# Fitting a nanobody to a SnoaL-like protein

How can a binder cover an oily surface without stranding the polar groups mixed into it? That is the problem posed by this site on a SnoaL-like domain-containing protein from the Mycobacterium simiae complex, where aromatic and aliphatic side chains lie among charged and hydrogen-bonding ones.

Target sequence: MTELNHPQPQLVFDIVDTMDVDKLATLFAEGARVVFGNQAPYVGQEAIKRGAKDFFDTIAGLKHTLMRVWEVGDDTIAHVEATYQRKDGTEVSLPVATIYHTNGDGKIDDYRVFFDVTPIYM

Starting nanobody: QVQLVETGGGLVQPGGSLKLSCAASGSDSPFLLMGWYRQAPGKQRELVATMLYFGGIKSEDSVKGRFTISRDNAKNTVYLQMNSLKPEDTAVYYCNAILIPNVDENYWGQGTQVTVSS

A model of the two together, with the target as the first chain:
Amino acid sequence: MTELNHPQPQLVFDIVDTMDVDKLATLFAEGARVVFGNQAPYVGQEAIKRGAKDFFDTIAGLKHTLMRVWEVGDDTIAHVEATYQRKDGTEVSLPVATIYHTNGDGKIDDYRVFFDVTPIYM
Amino acid sequence: QVQLVETGGGLVQPGGSLKLSCAASGSDSPFLLMGWYRQAPGKQRELVATMLYFGGIKSEDSVKGRFTISRDNAKNTVYLQMNSLKPEDTAVYYCNAILIPNVDENYWGQGTQVTVSS
């Protein structure tokens, strides 16, 4: 049986939940693309860290609850419930689909977050 | 000190188009919400459209399909492309910006007049 070379989704989301941009960057290949909602892609380690920092600086906390996972070849599709703690002390939980592709080195080279970010702020 | 500078208003015939621009300065942090309100004579100021830094949009129903809001986050600038303009769109259009909604204060531009008449 061939060993799976995919980062496990629970591990991926645990790292994201730390809100530590340097730890987050370790998941990604050097030239990786990240798409967050409807934004233009963040490409490469420095852009990914900057985009993540811009988002993390607006919230007080983050927790992904993994609902269901599909693995299709080198693609992982995860349905999560993402809970965002706002800086005013309130929370919101949103359904999110995250799709990521893993390269031959076990790094994520394409990571897409499908959700409506609006209810966090409006 | 935060400043919002609006441009692009003017006089236009019904069916015409205008593009409003609002550049924000004076903050080290991004404005999470930037958008446009309008106030017609004798009416209260009302939301036209607002856009999150991260891409979420909220707009008034009467402008959907005609007005498109967009942002250039690198320039701290929000735009309003107004197409198929009608006389009822005549108003002073105000830029609005907020660092973090429900936490920080609103900032307002001085307004730019849009007049739609034949």

Every structure here is a computed model, and every binding outcome is a prediction drawn from such models. Residues are numbered sequentially along each chain, without an antibody numbering scheme. Replacements are always in the nanobody, whose binding loops are CDR1, CDR2 and CDR3. Each mutant is built from, and compared with, the current lead, the best design so far.

## 1. What do Phe54Trp, Ile57Leu and Asn106His do together?

Computed binding goes up, making this mutant the current lead. In CDR2, Trp54 keeps phenylalanine's contacts with target Phe36, Gln39, Phe55, Val117 and Tyr121, and adds a backbone hydrogen bond to Gln39. Nearby Leu57 only grazes target Met122, as isoleucine did, and CDR3 position 106 makes no lasting contact either way. The larger ring plausibly suits this aromatic patch, but the three replacements share the result.

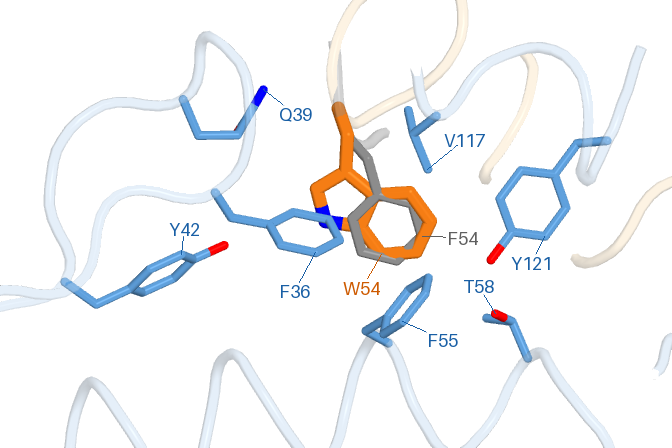
Phe54Trp near target Phe36, Gln39, Phe55 and Tyr121, with the old side chain gray, the new one orange and target residues blue. In every panel, a dashed line is a polar contact in that particular model; the text follows the consensus of the predictions, so the two can differ.

## 2. How does Leu52Ile fare?

It is predicted to boost binding and is carried forward. In CDR2, leucine rested against target Val117 and Tyr121; isoleucine also reaches Thr118 and Met122. Neighboring contacts shift, with Trp54 trading target Val117 for Asp54 and Thr58, and nanobody Lys58 meeting target Met122. Branching closer to the backbone seems to fit this hydrophobic surface better.

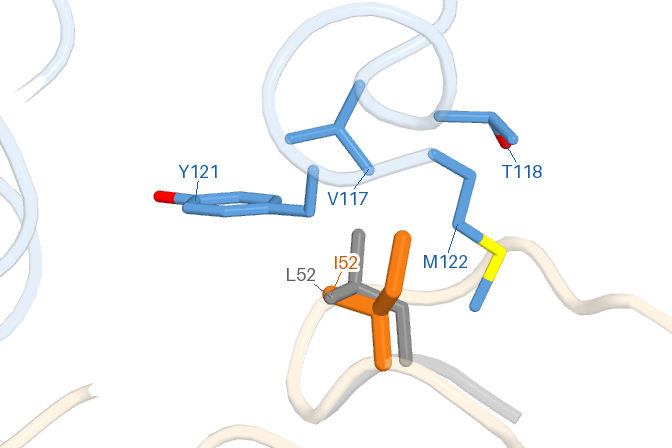
Leu52Ile beside target Val117, Thr118, Tyr121 and Met122.

## 3. What follows from Leu33Asn?

Computed binding goes down sharply. Both side chains at this CDR1 position merely brush target Met122, but nanobody Ile52 loses target Thr118. Leucine may support the neighboring loop in a way that a polar amide cannot.

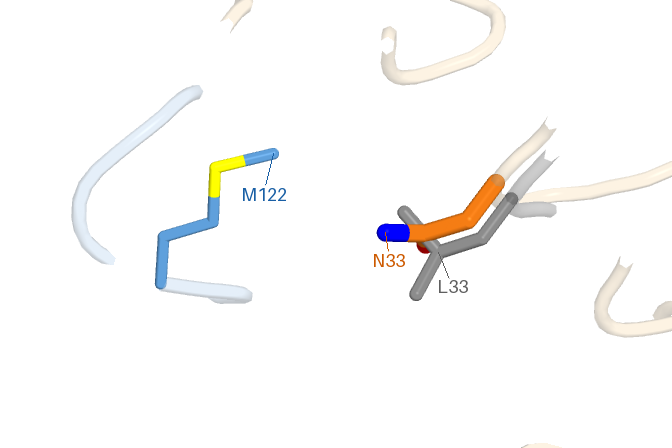
Leu33Asn near target Met122.

## 4. What about Trp54Gln, Gly55Gln and Gly56Gln?

This mutant is predicted to bind far worse, and no reliable binding arrangement emerges. It removes the ring that lay against the target's aromatic patch and enlarges two CDR2 glycines that skirted target Thr118. Lost ring contact or a strained turn could each be responsible.

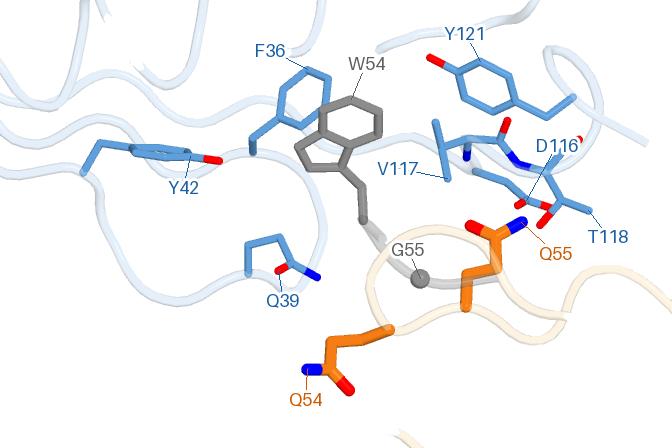
Trp54Gln and Gly55Gln laid onto the earlier design's pose, near target Phe36, Gln39, Val117 and Tyr121.

## 5. What does Trp54Phe do alone?

Restoring phenylalanine is predicted to diminish binding. The smaller ring still meets target Phe36, Phe55 and Tyr121 and picks up Val117, but it gives up Thr58 and the backbone hydrogen bond to Gln39. This isolates an advantage for tryptophan, probably from the way its broader ring seats the loop.

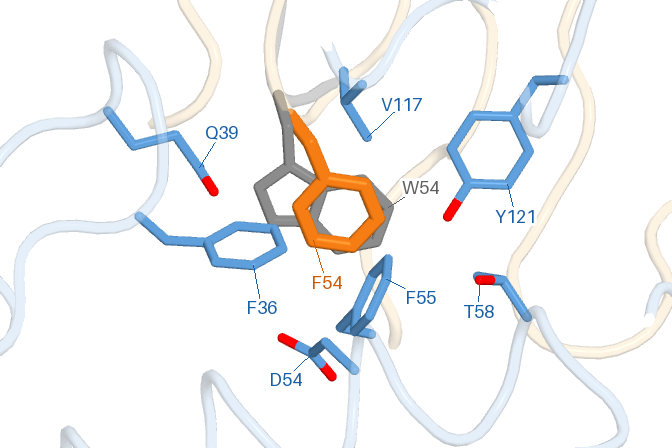
Trp54Phe among target Phe36, Gln39, Phe55, Thr58 and Tyr121.

## 6. How does Ile100Lys compare?

Computed binding drops steeply. In CDR3, isoleucine lay against target Asp54 and Thr58, whereas lysine finds no stable partner, even with acidic residues on that helix. Nanobody Pro101 also loses target Asp57 and a backbone hydrogen bond to Lys87. Despite some new contacts elsewhere, a compact nonpolar group appears to suit this spot better than a flexible, charged one.

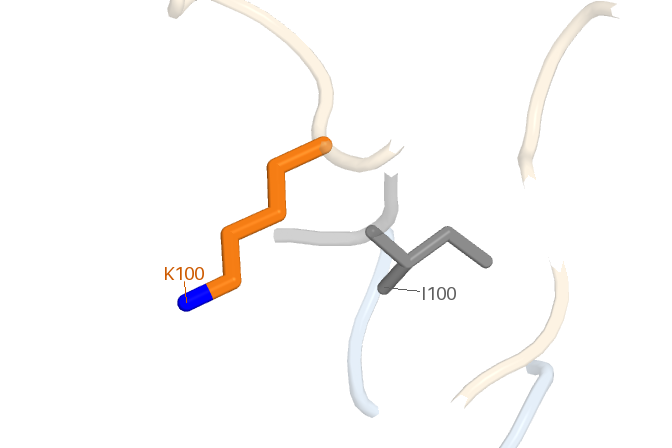
Ile100Lys, with the old binder laid onto the new pose and no target residue close enough to draw.

## 7. What happens with Leu57Tyr?

The mutant is predicted to bind better and becomes the current lead. Like leucine, tyrosine at this CDR2 position only skims target Thr118 and Met122. The new interaction lies elsewhere, a hydrogen bond from nanobody Trp54 to target Tyr42, so the ring may act indirectly by settling the loop.

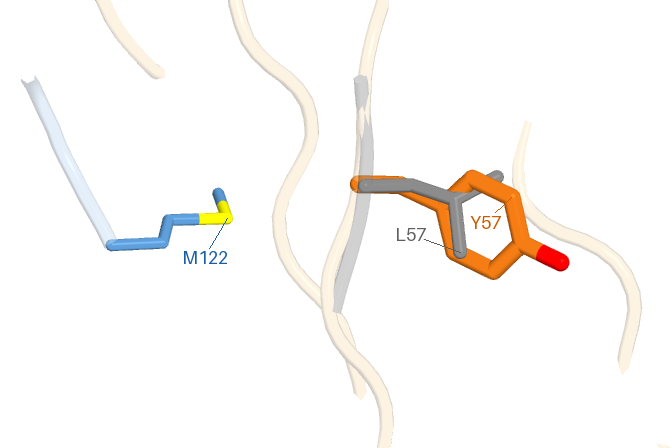
Leu57Tyr near target Met122.

## 8. What is the effect of Tyr53Lys?

Computed binding goes down. Tyrosine at this CDR2 position hardly reached target Gln39, while lysine forms a salt bridge with target Asp54. However, nanobody Pro30 and Ile100 lose that aspartate, and Trp54 loses its hydrogen bond to target Tyr42. The charge pair apparently fails to repay the disturbance around it.

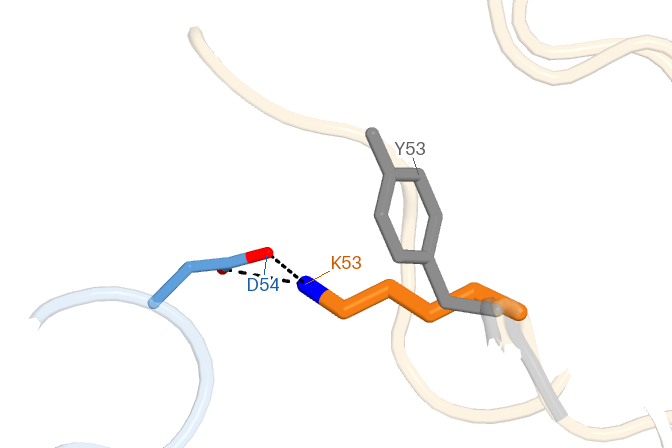
Tyr53Lys beside target Asp54.

## 9. How do Leu33Ile, Tyr53Lys and Glu105Lys combine?

Together they are predicted to diminish binding greatly. Lys53 again pairs with target Asp54, with the same neighboring losses. Ile33 just brushes target Tyr121 and Met122, and CDR3 position 105 has no steady contact with either charge. The decline exceeds that of Tyr53Lys alone, suggesting an added cost from one or both companions.

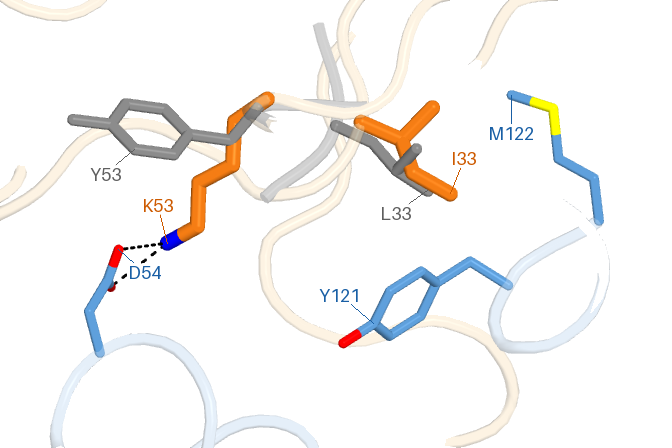
Tyr53Lys and Leu33Ile with target Asp54, Tyr121 and Met122.

## 10. And Leu33Ile by itself?

It is predicted to bind worse. A faint contact moves from target Met122 to Tyr121, and nanobody Pro101 loses target Asp57. Isoleucine costs less than asparagine did in an earlier lead, which suggests that both oiliness and leucine's particular shape matter here.

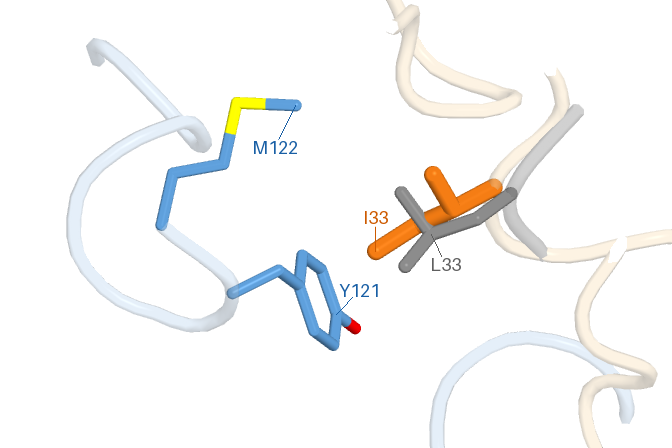
Leu33Ile near target Tyr121 and Met122.

## 11. Where does Tyr53Ser lead?

Computed binding falls a long way, and the model cannot place the nanobody with confidence. Tyrosine's slight contact with target Gln39 does not explain so large an effect. Its bulk may help shape CDR2, a role that little serine could not fill.

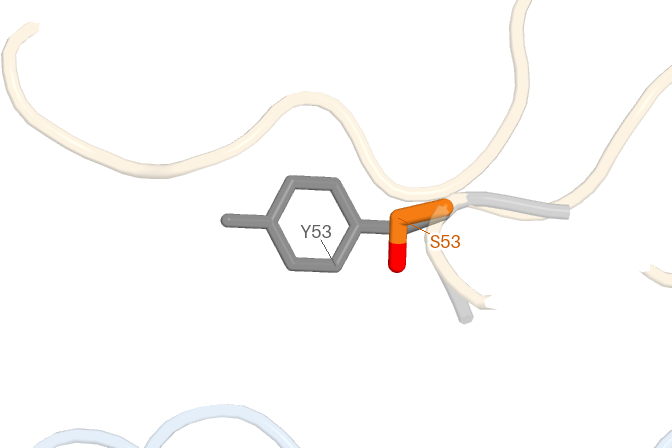
Tyr53Ser laid onto the earlier design's pose, with no target residue close enough to draw.

## 12. What comes of Met51Leu, Tyr57Ile and Glu105Lys?

The combination is predicted to bind much worse. CDR2 positions 51 and 57 both lose their light touch on target Met122, position 105 stays uninvolved, and Tyr53 gains a backbone hydrogen bond to target Gln39. These modest shifts explain little, and no single replacement can be blamed.

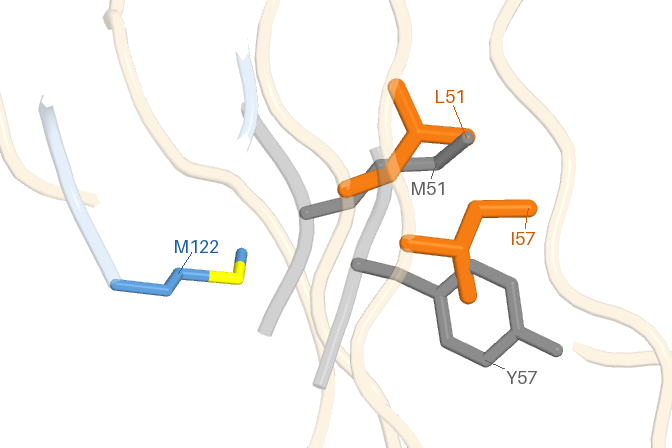
Tyr57Ile and Met51Leu near target Met122.

## 13. What do Tyr53Lys, Tyr57Ile and Asn102Asp produce?

Computed binding goes down markedly. Lys53 now makes no salt bridge, Ile57 only grazes target Met122, and Trp54 loses its hydrogen bond to target Tyr42. In CDR3, where asparagine had no steady contact, Asp102 presses against target Asp88. Repulsion between these acids may contribute, though its share is unknown.

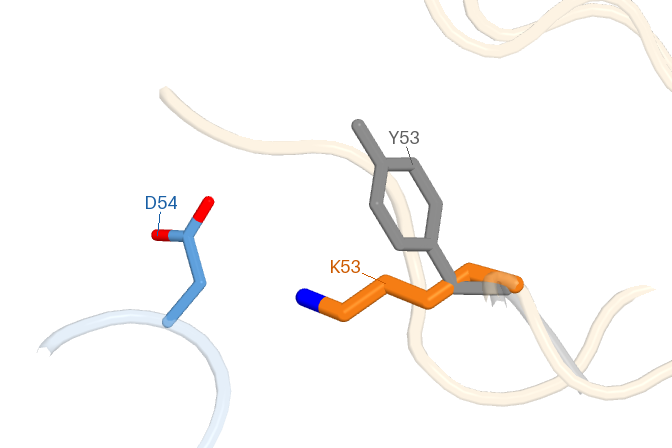
Tyr53Lys near target Asp54.

## 14. How does Tyr57Thr turn out?

It is predicted to diminish binding substantially. Threonine still skims target Met122, but Trp54 loses its hydrogen bond to target Tyr42, and nanobody Ile100 and Pro101 lose target Asp54 and Asp57, respectively. Such distant losses support the idea that a large side chain at 57 helps position the interface.

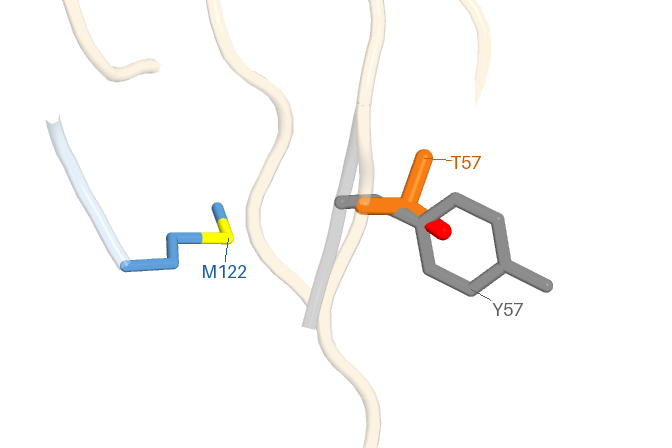
Tyr57Thr near target Met122.

## 15. What about Leu33Phe, Ile52Trp and Val103His?

This mutant is predicted to bind far worse, with no dependable model of the complex. All three side chains grow. Ile52 was already nestled against target Val117, Thr118, Tyr121 and Met122, and Val103 in CDR3 against target Thr58 and Lys87. Crowding is plausible, but cannot be pinned on one position.

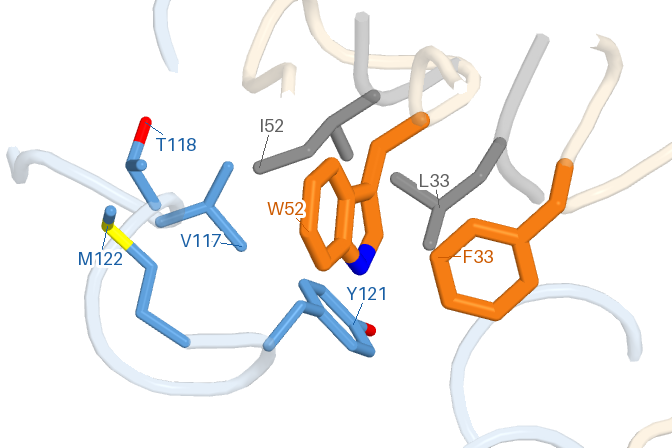
Ile52Trp and Leu33Phe by target Val117, Thr118, Tyr121 and Met122.

## 16. What does Tyr53Asn do?

Computed binding plunges, leaving the nanobody's placement uncertain. Asparagine can form hydrogen bonds, as tyrosine can, but lacks its ring and reach. Since serine fares similarly and the longer lysine costs less, size seems to matter more here than the faint contact with target Gln39.

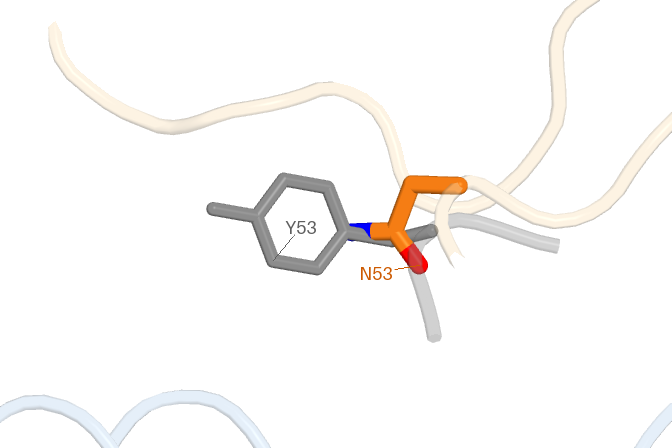
Tyr53Asn, with no target residue close enough to draw.

## 17. What is the result of Gly56Ala?

The added methyl group is predicted to diminish binding severely, and no trustworthy arrangement is found. Glycine only grazed target Thr118, so lost contact is an unlikely cause. The CDR2 turn may need backbone angles that favor glycine, or may lack room for a side chain.

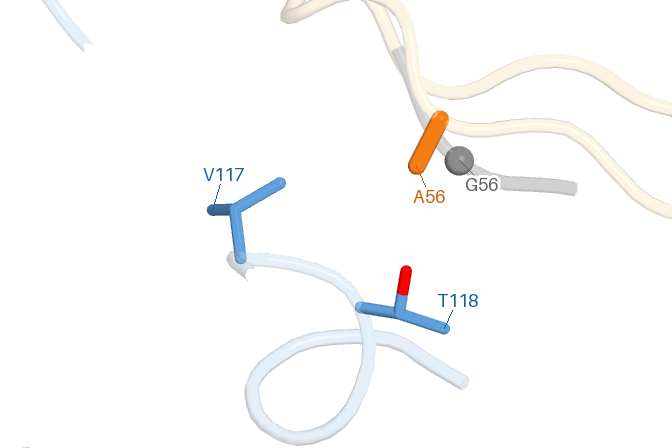
Gly56Ala near target Val117 and Thr118.

## 18. How does Trp54Leu perform?

Computed binding goes far down, and the model settles on no convincing complex. Leucine is hydrophobic but lacks the flat face that tryptophan presents to target Phe36, Phe55 and Tyr121, and the indole NH available to bond with Tyr42. Phenylalanine's milder penalty in an earlier lead suggests that an aromatic ring is important.

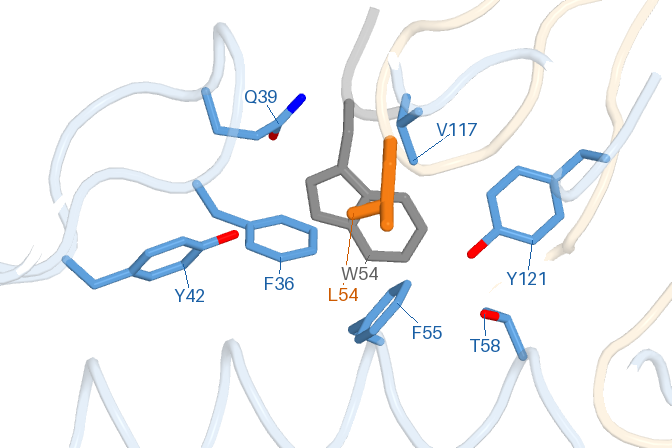
Trp54Leu among target Phe36, Gln39, Tyr42, Phe55 and Tyr121.

## What the target asks of a binder

The best design is mutant 7, carrying Leu52Ile, Phe54Trp, Ile57Tyr and Asn106His relative to the start. It is predicted to bind far better than the starting nanobody, with a confidently modeled interface, although His106 is never tested alone.

Final nanobody: QVQLVETGGGLVQPGGSLKLSCAASGSDSPFLLMGWYRQAPGKQRELVATMIYWGGYKSEDSVKGRFTISRDNAKNTVYLQMNSLKPEDTAVYYCNAILIPNVDEHYWGQGTQVTVSS

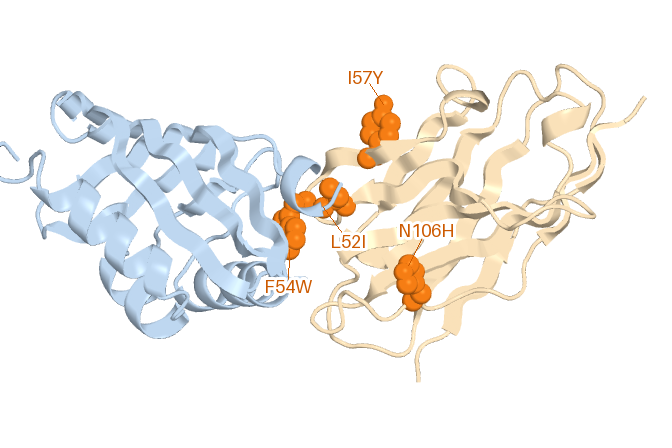
The whole final complex, with the target pale blue, the binder pale orange and side chains that differ from the start as orange spheres.

The predictions favor an interface centered on CDR2. Position 54 wants tryptophan, set against target Phe36, Phe55 and Tyr121 and hydrogen bonded to Tyr42 and, through backbone, Gln39. Position 52 prefers isoleucine to leucine against target Val117, Thr118, Tyr121 and Met122. In CDR3, nonpolar Ile100 is favored against target Asp54 and Thr58. Nanobody Pro30, Leu32, Lys58, Pro101 and Val103 complete the modeled contact, though none is varied alone.

The predictions also favor keeping nanobody residues that scarcely meet the target: Leu33, Tyr53, Gly56 and Tyr57, which probably hold the loops in shape. They argue against small polar side chains at 33, 53 or 57, a nonaromatic residue at 54, and even a methyl group at 56. Lysine at 53 or 100 is also best avoided, since the target's nearby acids do not make either a predicted gain, even when a salt bridge forms.